Biochemist: A histidine sits on a loop of our target, the FKBP-type PPIase domain of trigger factor from Listeria monocytogenes serotype 4b.

The target sequence is GDTVILDFEGFKDGVAFEGGQAENHSLELGSGQFIPGFEEKLVGLKAGDEADIELTFPEEYHAEDLAGQPVVFKVKLHEIKTKEVP

The 93-residue minibinder starts as SEAERRAMFRLMKALDRKILAVSENPDITVEEFVKANREMRPIAEELERRAEAQGQMGQLLFLTLNAFRAVSERLAGELAAKHGLSAQGLLNQ

A model of the two together, with the target as the first chain:
């Protein structure tokens, strides 16, 4: 699928968690490697849009302090790169 | 493959456990940090190599590697300031 370029900052209980920040991060839509619910919240956004994405980390997530925890990602979408096939 | 996913998960879990241990130690010494960082770095490098071989890095793996970098840089900075050392020097040990 398409590739999105975005900034994000993750918060647990209103406090930014270490490592939950990125600038100009590239993610491929449909890759199956997003936190559940993250990709769906990007649907309908345009370049320049900002959104708060609320989700819960999987219970089986490898980081014990985040597993099963509700978090909010504050996202700024910079670009959507559409793949073209000849 | 299923085997590659299990190996990645084990490496990510091992790295996260070590990150938490250093993050939760308010009295960590320079020696303890340097030792912990030397243990974490090869795991992070292996995860990066595996992601590169797959041609992409998932969000969950990225968060793990980003946490390693953020925690290491913060602790190196704090210890360097406390002891009159170079933060980069600590990270390169």
């Amino acid at each position: 699928g398409d590739t999105v370029i975005l900034d994000f900052e993750g918060f647990k209980d209103g406090v930014a968690f270490e490592g939950g920040q990125a600038e100009n991060h590239s993610l491929e839509l449909g890759s199956g490697q997003f936190i559940p619910g993250f990709e769906e919240k990007l649907v309908g956004l345009k370049a320049g849009d900002e959104a708060d994405i609320e989700l819960t980390f999987p219970e089986e997530y490898h980081a014990e302090d985040l597993a099963g925890q509700p978090v909010v990602f504050k996202v700024k979408l910079h670009e959507i790169k559409t793949k073209e096939v000849p | 493959s299923e085997a590659e996913r299990r190996a990645m998960f084990r490496l990510m879990k091992a790295l996260d456990r070590k990150i938490l241990a250093v993050s939760e130690n308010p009295d960590i010494t320079v020696e303890e940090f340097v030792k912990a960082n030397r243990e974490m770095r090869p795991i992070a490098e292996e995860l990066e190599r595996r992601a590169e071989a797959q041609g992409q890095m998932g969000q969950l793996l990225f968060l793990t590697l980003n946490a390693f970098r953020a925690v290491s840089e913060r602790l190196a900075g704090e210890l360097a300031a406390k002891h009159g050392l170079s933060a980069q020097g600590l990270l390169n040990q």

How does it meet that histidine?

Structural biologist: The binder's Phe9 and Met12 rest against target His62, while its Asp16 and Thr64 hydrogen-bond to it. Binder helix 3 also covers a hydrophobic patch that includes target Phe8, Ile35 and Phe38. All structures and outcomes here are a structural model's predictions, plausible but not measured.

Biochemist: What does the mutation F9Y do in helix 1?

Structural biologist: It is predicted to be neutral. Tyrosine keeps the contact with target His62 and adds a hydrogen bond to the target's Glu60 backbone, while binder Leu60 gains a backbone bond with target Gln33. These bring no evident advantage, so the parent sequence, our best so far, stays unchanged.

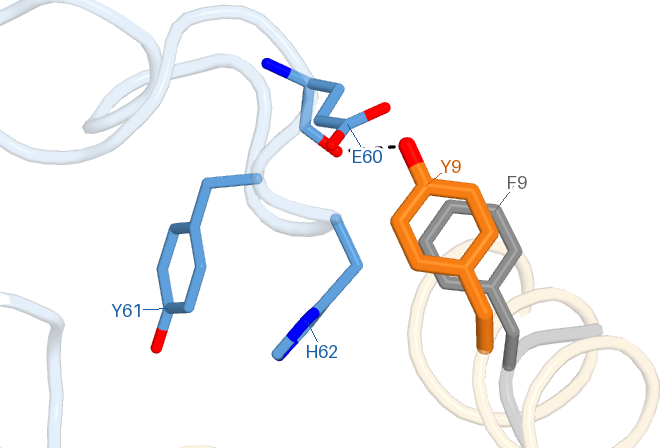
F9Y, with the old side chain gray, the new one orange, and target Glu60, Tyr61 and His62 blue. Dashes in these pictures mark polar contacts in a single prediction; a bond that most other predictions lack is treated as absent in the text.

Biochemist: And L60I+T64L+V71Q in helix 3?

Structural biologist: Computed binding goes down sharply. In the parent sequence, Leu60 touches target Ile35 and Tyr61, Thr64 bonds to target His62, and Val71 meets target Glu18. The variant cannot be placed reliably, so no single mutation can be blamed.

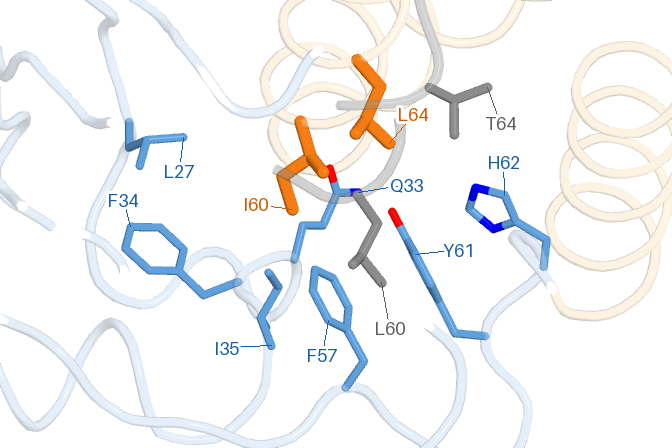
L60I+T64L overlaid on the parent's pose, near target Ile35, Tyr61 and His62.

Biochemist: What about A67N, in the same helix?

Structural biologist: The ranking hardly moves. Alanine and asparagine both only graze target Glu18 and Gly19, and the mutation is not kept.

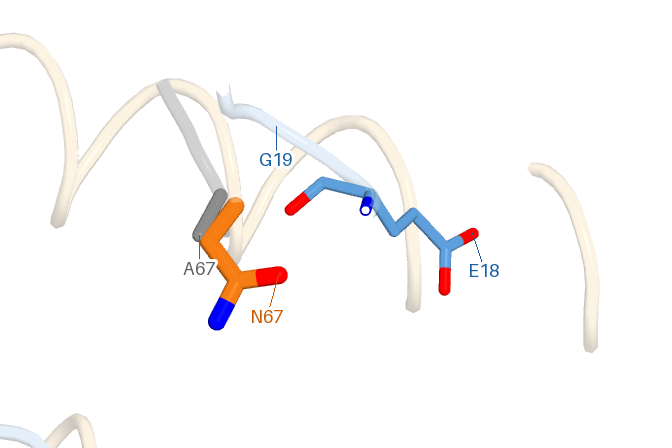
A67N beside target Glu18 and Gly19.

Biochemist: How does G58P+Q59M+L63M fare, where a loop leads into helix 3?

Structural biologist: It is a predicted gain and becomes the parent sequence. Pro58 rests on target Gln33, which glycine scarcely reaches. Met59 gives up glutamine's hydrogen bond to the target's Ile35 backbone, but keeps its packing on Leu27, Ile35 and Phe38 and adds Phe8 and Phe73. Compared with leucine, Met63 trades target Phe57 for Phe17, Gly19 and Phe73. Flexible, nonpolar methionines probably suit this aromatic pocket, though the credit belongs to the combination.

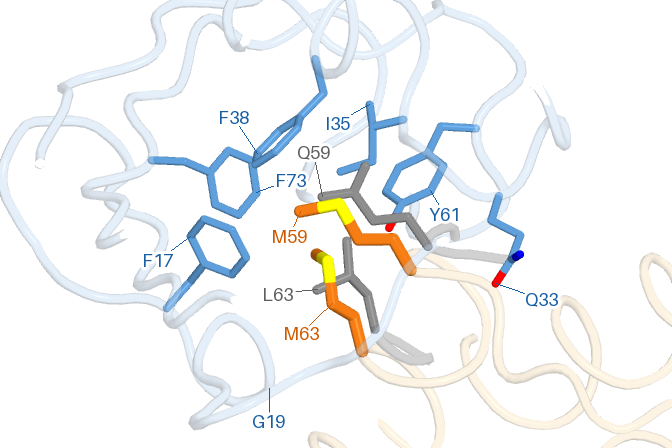
Q59M+L63M among target Phe17, Ile35, Phe38 and Phe73.

Biochemist: What comes of F9W+F62A+A67L?

Structural biologist: It is predicted to be tolerated, without benefit, and is not carried forward. Trp9 extends beyond target His62 to Glu60 and Tyr61, and Leu67 sits more fully against target Glu18 and Gly19. Ala62, in helix 3, loses the ring's packing on target Phe8, Ala22 and His25. Opposing effects may cancel.

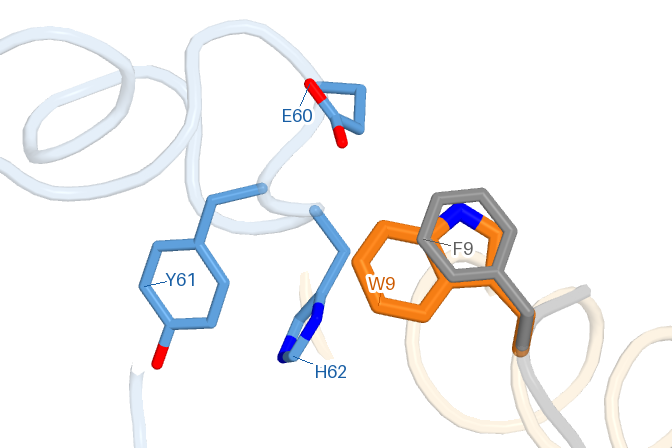
F9W beside target Glu60, Tyr61 and His62.

Biochemist: And F9Q+A67G+R74E?

Structural biologist: That ranks lower. Gln9 loses the contact with target His62, and Glu74 replaces a salt bridge to target Glu18 with a nearby like charge. Gly67 still skims the target but may loosen helix 3. Any of these could contribute.

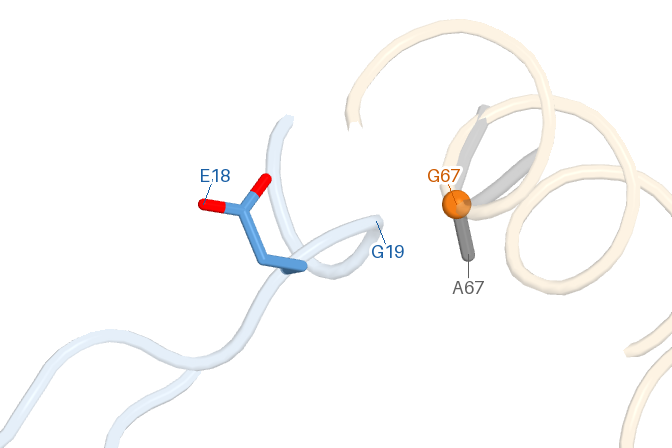
A67G near target Glu18 and Gly19.

Biochemist: What happens with F9L+M59R+M63E?

Structural biologist: There is a large predicted loss, and no trustworthy arrangement of the complex emerges. Putting charges where the methionines meet hydrophobic target residues is a likely cause, although the ring facing target His62 is removed too.

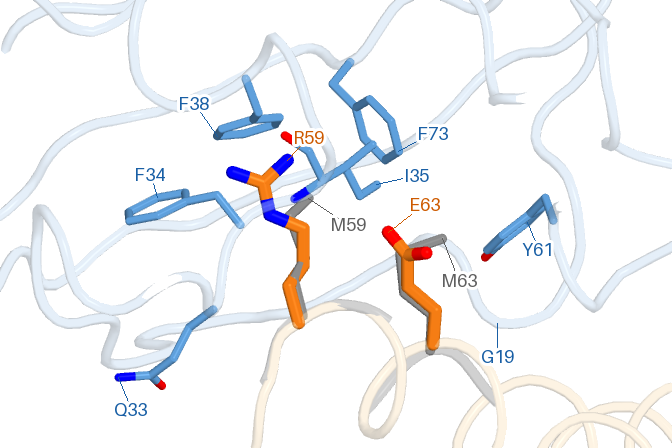
M59R+M63E overlaid on the parent's pose, near target Ile35, Phe38 and Phe73.

Biochemist: How about M59L alone?

Structural biologist: Computed binding goes down. Leucine retains target Phe8 and Phe38 but loses Leu27, Ile35, Phe73 and the backbone bond to Gln33. Binder Met63 also loses target Gly19, Gly20 and Ile35. Hydrophobicity alone seems insufficient, perhaps because a shorter, branched chain fits differently.

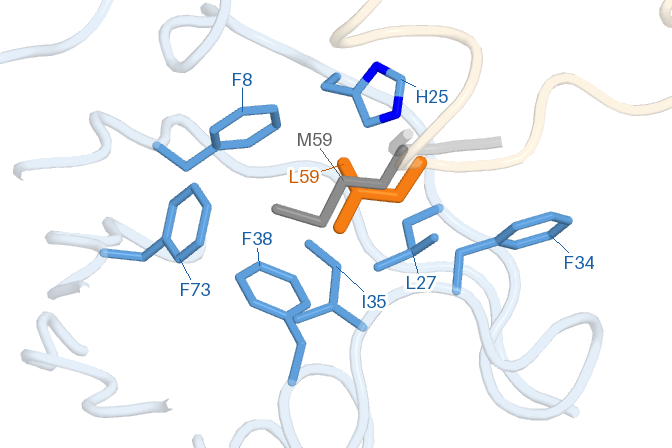
M59L among target Phe8, Leu27, Phe38 and Phe73.

Biochemist: What does M59A+F62Y+R74E give?

Structural biologist: It is predicted to be severely damaging, and the binder's placement becomes uncertain. The step removes most of the pocket-filling methionine, adds a hydroxyl to the ring beside target His25, and reverses the charge facing target Glu18. Their effects cannot be separated.

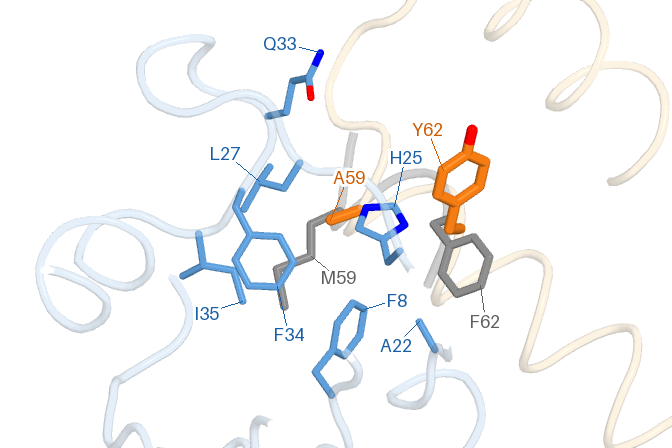
M59A+F62Y with target Phe8, Ala22, His25 and Leu27.

Biochemist: And M59N?

Structural biologist: Asparagine ranks lower than methionine. It hydrogen-bonds to target His25 and lies against Gln33 and Phe34, but no longer reaches Phe8, Phe38 or Phe73. The new polar bond apparently cannot repay the lost packing.

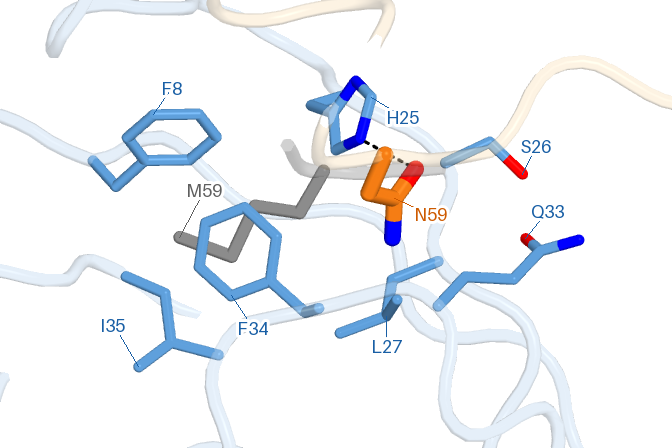
M59N near target His25, Gln33 and Phe34.

Biochemist: Where does L60V+F62Y+N66Y land?

Structural biologist: It ranks far lower, with no dependable geometry to inspect. In the parent sequence, Asn66 of helix 3 bonds to the target backbone at Gly19 and Gln21, and Leu60 meets target Ile35, Tyr61 and His62. Disturbing either could matter, as could the binder's new Tyr62.

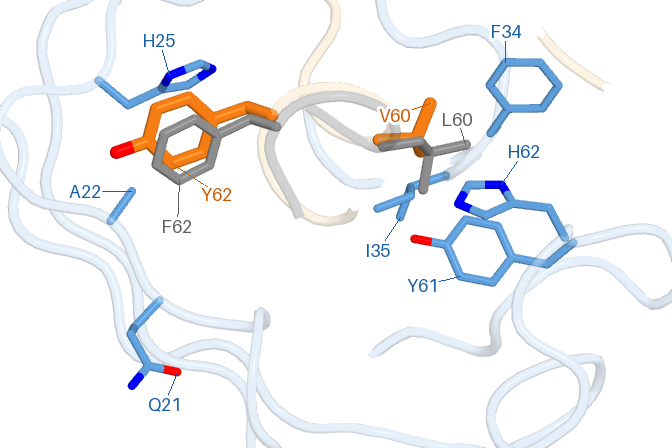
L60V+F62Y with target Ala22, His25, Ile35 and Tyr61.

Biochemist: What is the result of M59H?

Structural biologist: A predicted loss. Histidine bonds to target His25 and touches Leu27, Gln33 and Phe34, but gives up Phe8, Ile35, Phe38, Phe73 and the Gln33 backbone bond. Like asparagine, it seems to settle at the pocket's rim.

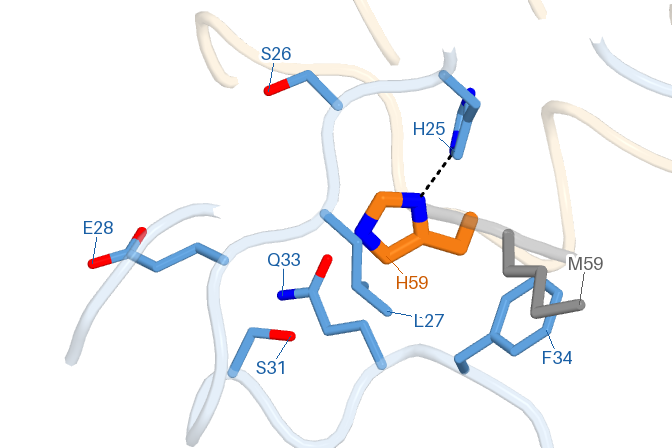
M59H beside target His25, Leu27, Gln33 and Phe34.

Biochemist: How does T64Y compare?

Structural biologist: It is predicted to be deleterious. Tyrosine gains packing and a backbone hydrogen bond with target Tyr61, but loses threonine's bond to target His62. The salt bridge from binder Arg17 to target Glu64 also goes, as do the contacts of binder Leu20 and Val71, suggesting that the bulky ring shifts the binder.

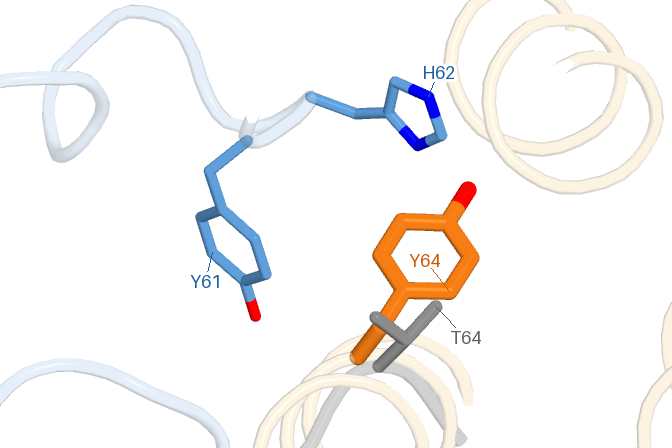
T64Y with target Tyr61 and His62.

Biochemist: What about A67N on the current parent sequence?

Structural biologist: This time computed binding goes down. Residue 67 still only brushes target Glu18 and Gly19, but binder Met63 loses target Gly19 and binder Val71 loses target Glu18. The cost may be indirect, and it appears to depend on the surrounding sequence.

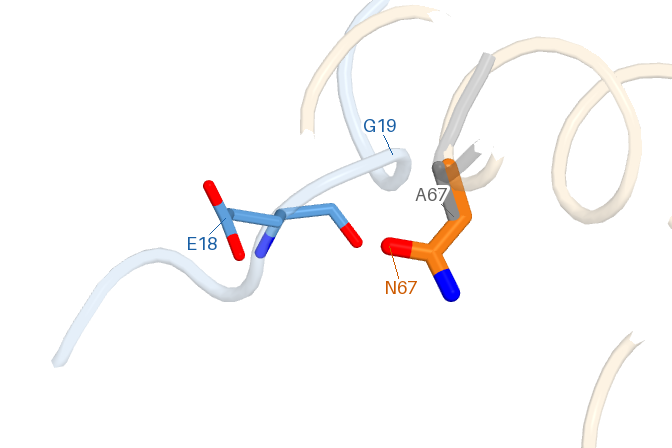
A67N next to target Glu18 and Gly19.

Biochemist: And M59V?

Structural biologist: It is a predicted loss. Valine keeps the backbone bond to target Gln33, but touches His25 and Phe34 in place of methionine's pocket partners. Together with leucine, asparagine and histidine, it suggests that this position needs length, flexibility and nonpolar character at once.

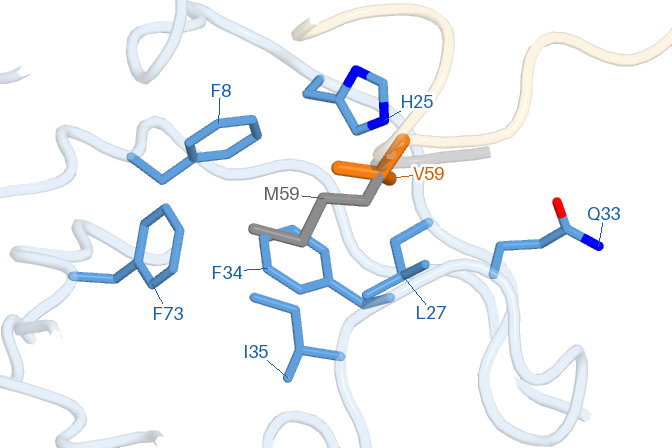
M59V among target Phe8, His25, Gln33 and Phe34.

Biochemist: What does F62A do by itself?

Structural biologist: Computed binding goes up, and Ala62 joins the parent sequence. Phenylalanine lies against target Phe8, Ala22 and His25, whereas alanine just grazes His25, so the contacts do not explain the gain. Perhaps the ring crowds this edge. Its earlier companions, F9W+A67L, seem to mask the benefit.

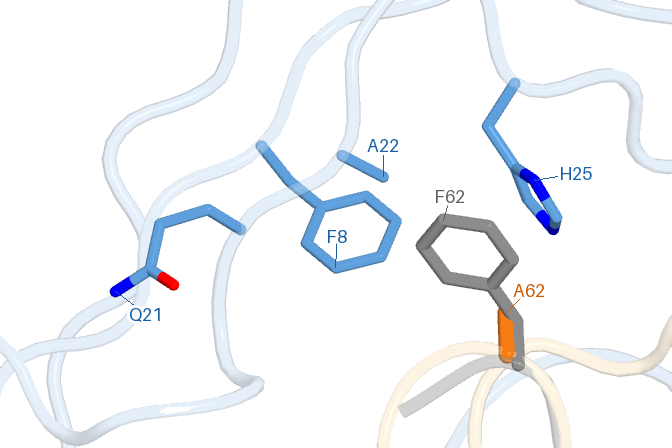
F62A near target Phe8, Gln21, Ala22 and His25.

Biochemist: How about Q56T+T64Q+N66S?

Structural biologist: That is predicted to be strongly deleterious. In the binder's loop, Thr56 loses glutamine's hydrogen bond to target Gln33. Gln64 touches target His62 without bonding to it, and Ser66 keeps target Gly19 but loses the bond to the Gln21 backbone. Binder Phe9 also leaves target His62. The combined loss of polar anchors is a plausible cause.

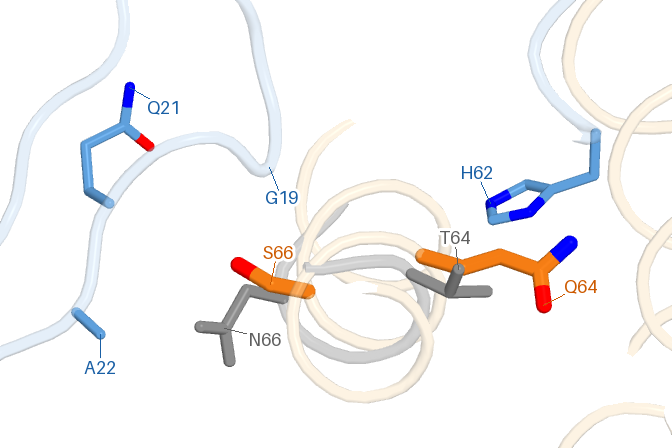
T64Q+N66S with target Gly19, Gln21 and His62.

Biochemist: What follows from L60P?

Structural biologist: It is predicted to be advantageous and is carried forward. Proline keeps leucine's contacts with target Ile35 and Tyr61 and drops Phe57, so added packing is not the explanation. Near the start of helix 3, its rigid ring may help set the backbone shape beside binder Met59.

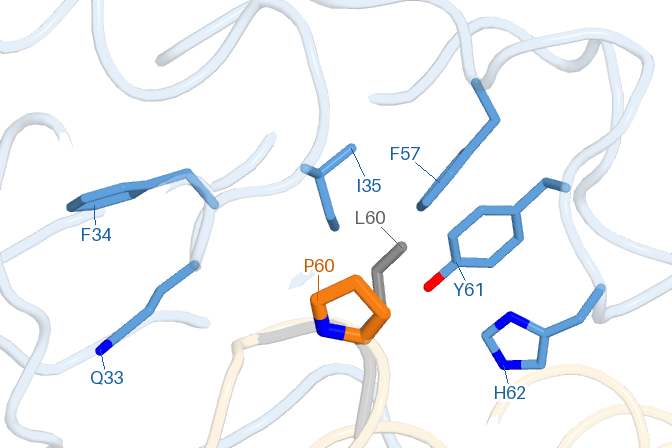
L60P among target Ile35, Phe57 and Tyr61.

Biochemist: And R17Y, in helix 1?

Structural biologist: Computed binding is essentially unchanged, so Arg17 stays. Arginine forms a salt bridge with target Glu64, while tyrosine finds no lasting contact. That bridge probably contributes little.

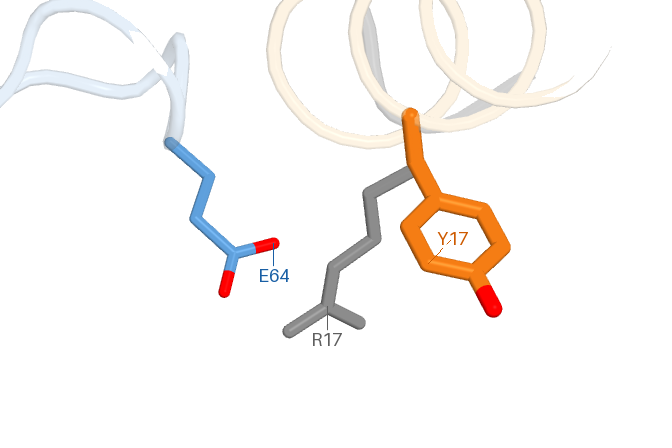
R17Y with target Glu64.

Biochemist: Which design is best overall?

Structural biologist: The one carrying G58P+Q59M+L60P+F62A+L63M. It ranks far higher than the start, and its interface is predicted with confidence.

Its sequence is SEAERRAMFRLMKALDRKILAVSENPDITVEEFVKANREMRPIAEELERRAEAQGQMPMPLAMTLNAFRAVSERLAGELAAKHGLSAQGLLNQ

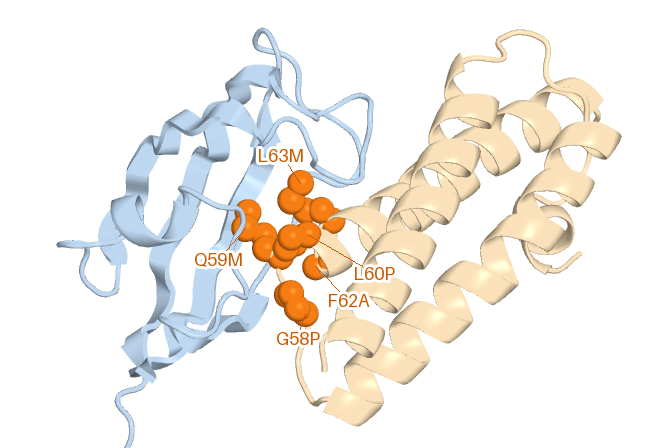
The final complex, with the target pale blue, the binder pale orange and side chains that differ from the start as orange spheres.

Biochemist: So what does this target want from a binder?

Structural biologist: The predictions favor long, flexible, nonpolar side chains in the pocket around target Phe8, Ile35, Phe38 and Phe73. The evidence is clearest for binder Met59, since Met63 and Pro58 arrive only alongside it. Proline at binder position 60 and alanine at 62 each bring a predicted gain of their own.

Around that core, the predictions favor keeping small polar anchors: Thr64 against target His62 and, less certainly, Asn66 against the target's Gln21 backbone. An aromatic ring at binder position 9 and Arg74 opposite target Glu18 also look worth keeping, though the losses there come from combined mutations.

They disfavor shorter, branched or polar replacements for Met59, a bulky ring at binder position 64 and, probably, charges in the pocket or an acid facing target Glu18. Extra contacts alone do not ensure a higher ranking, and a smaller side chain at the edge can serve better than a large one.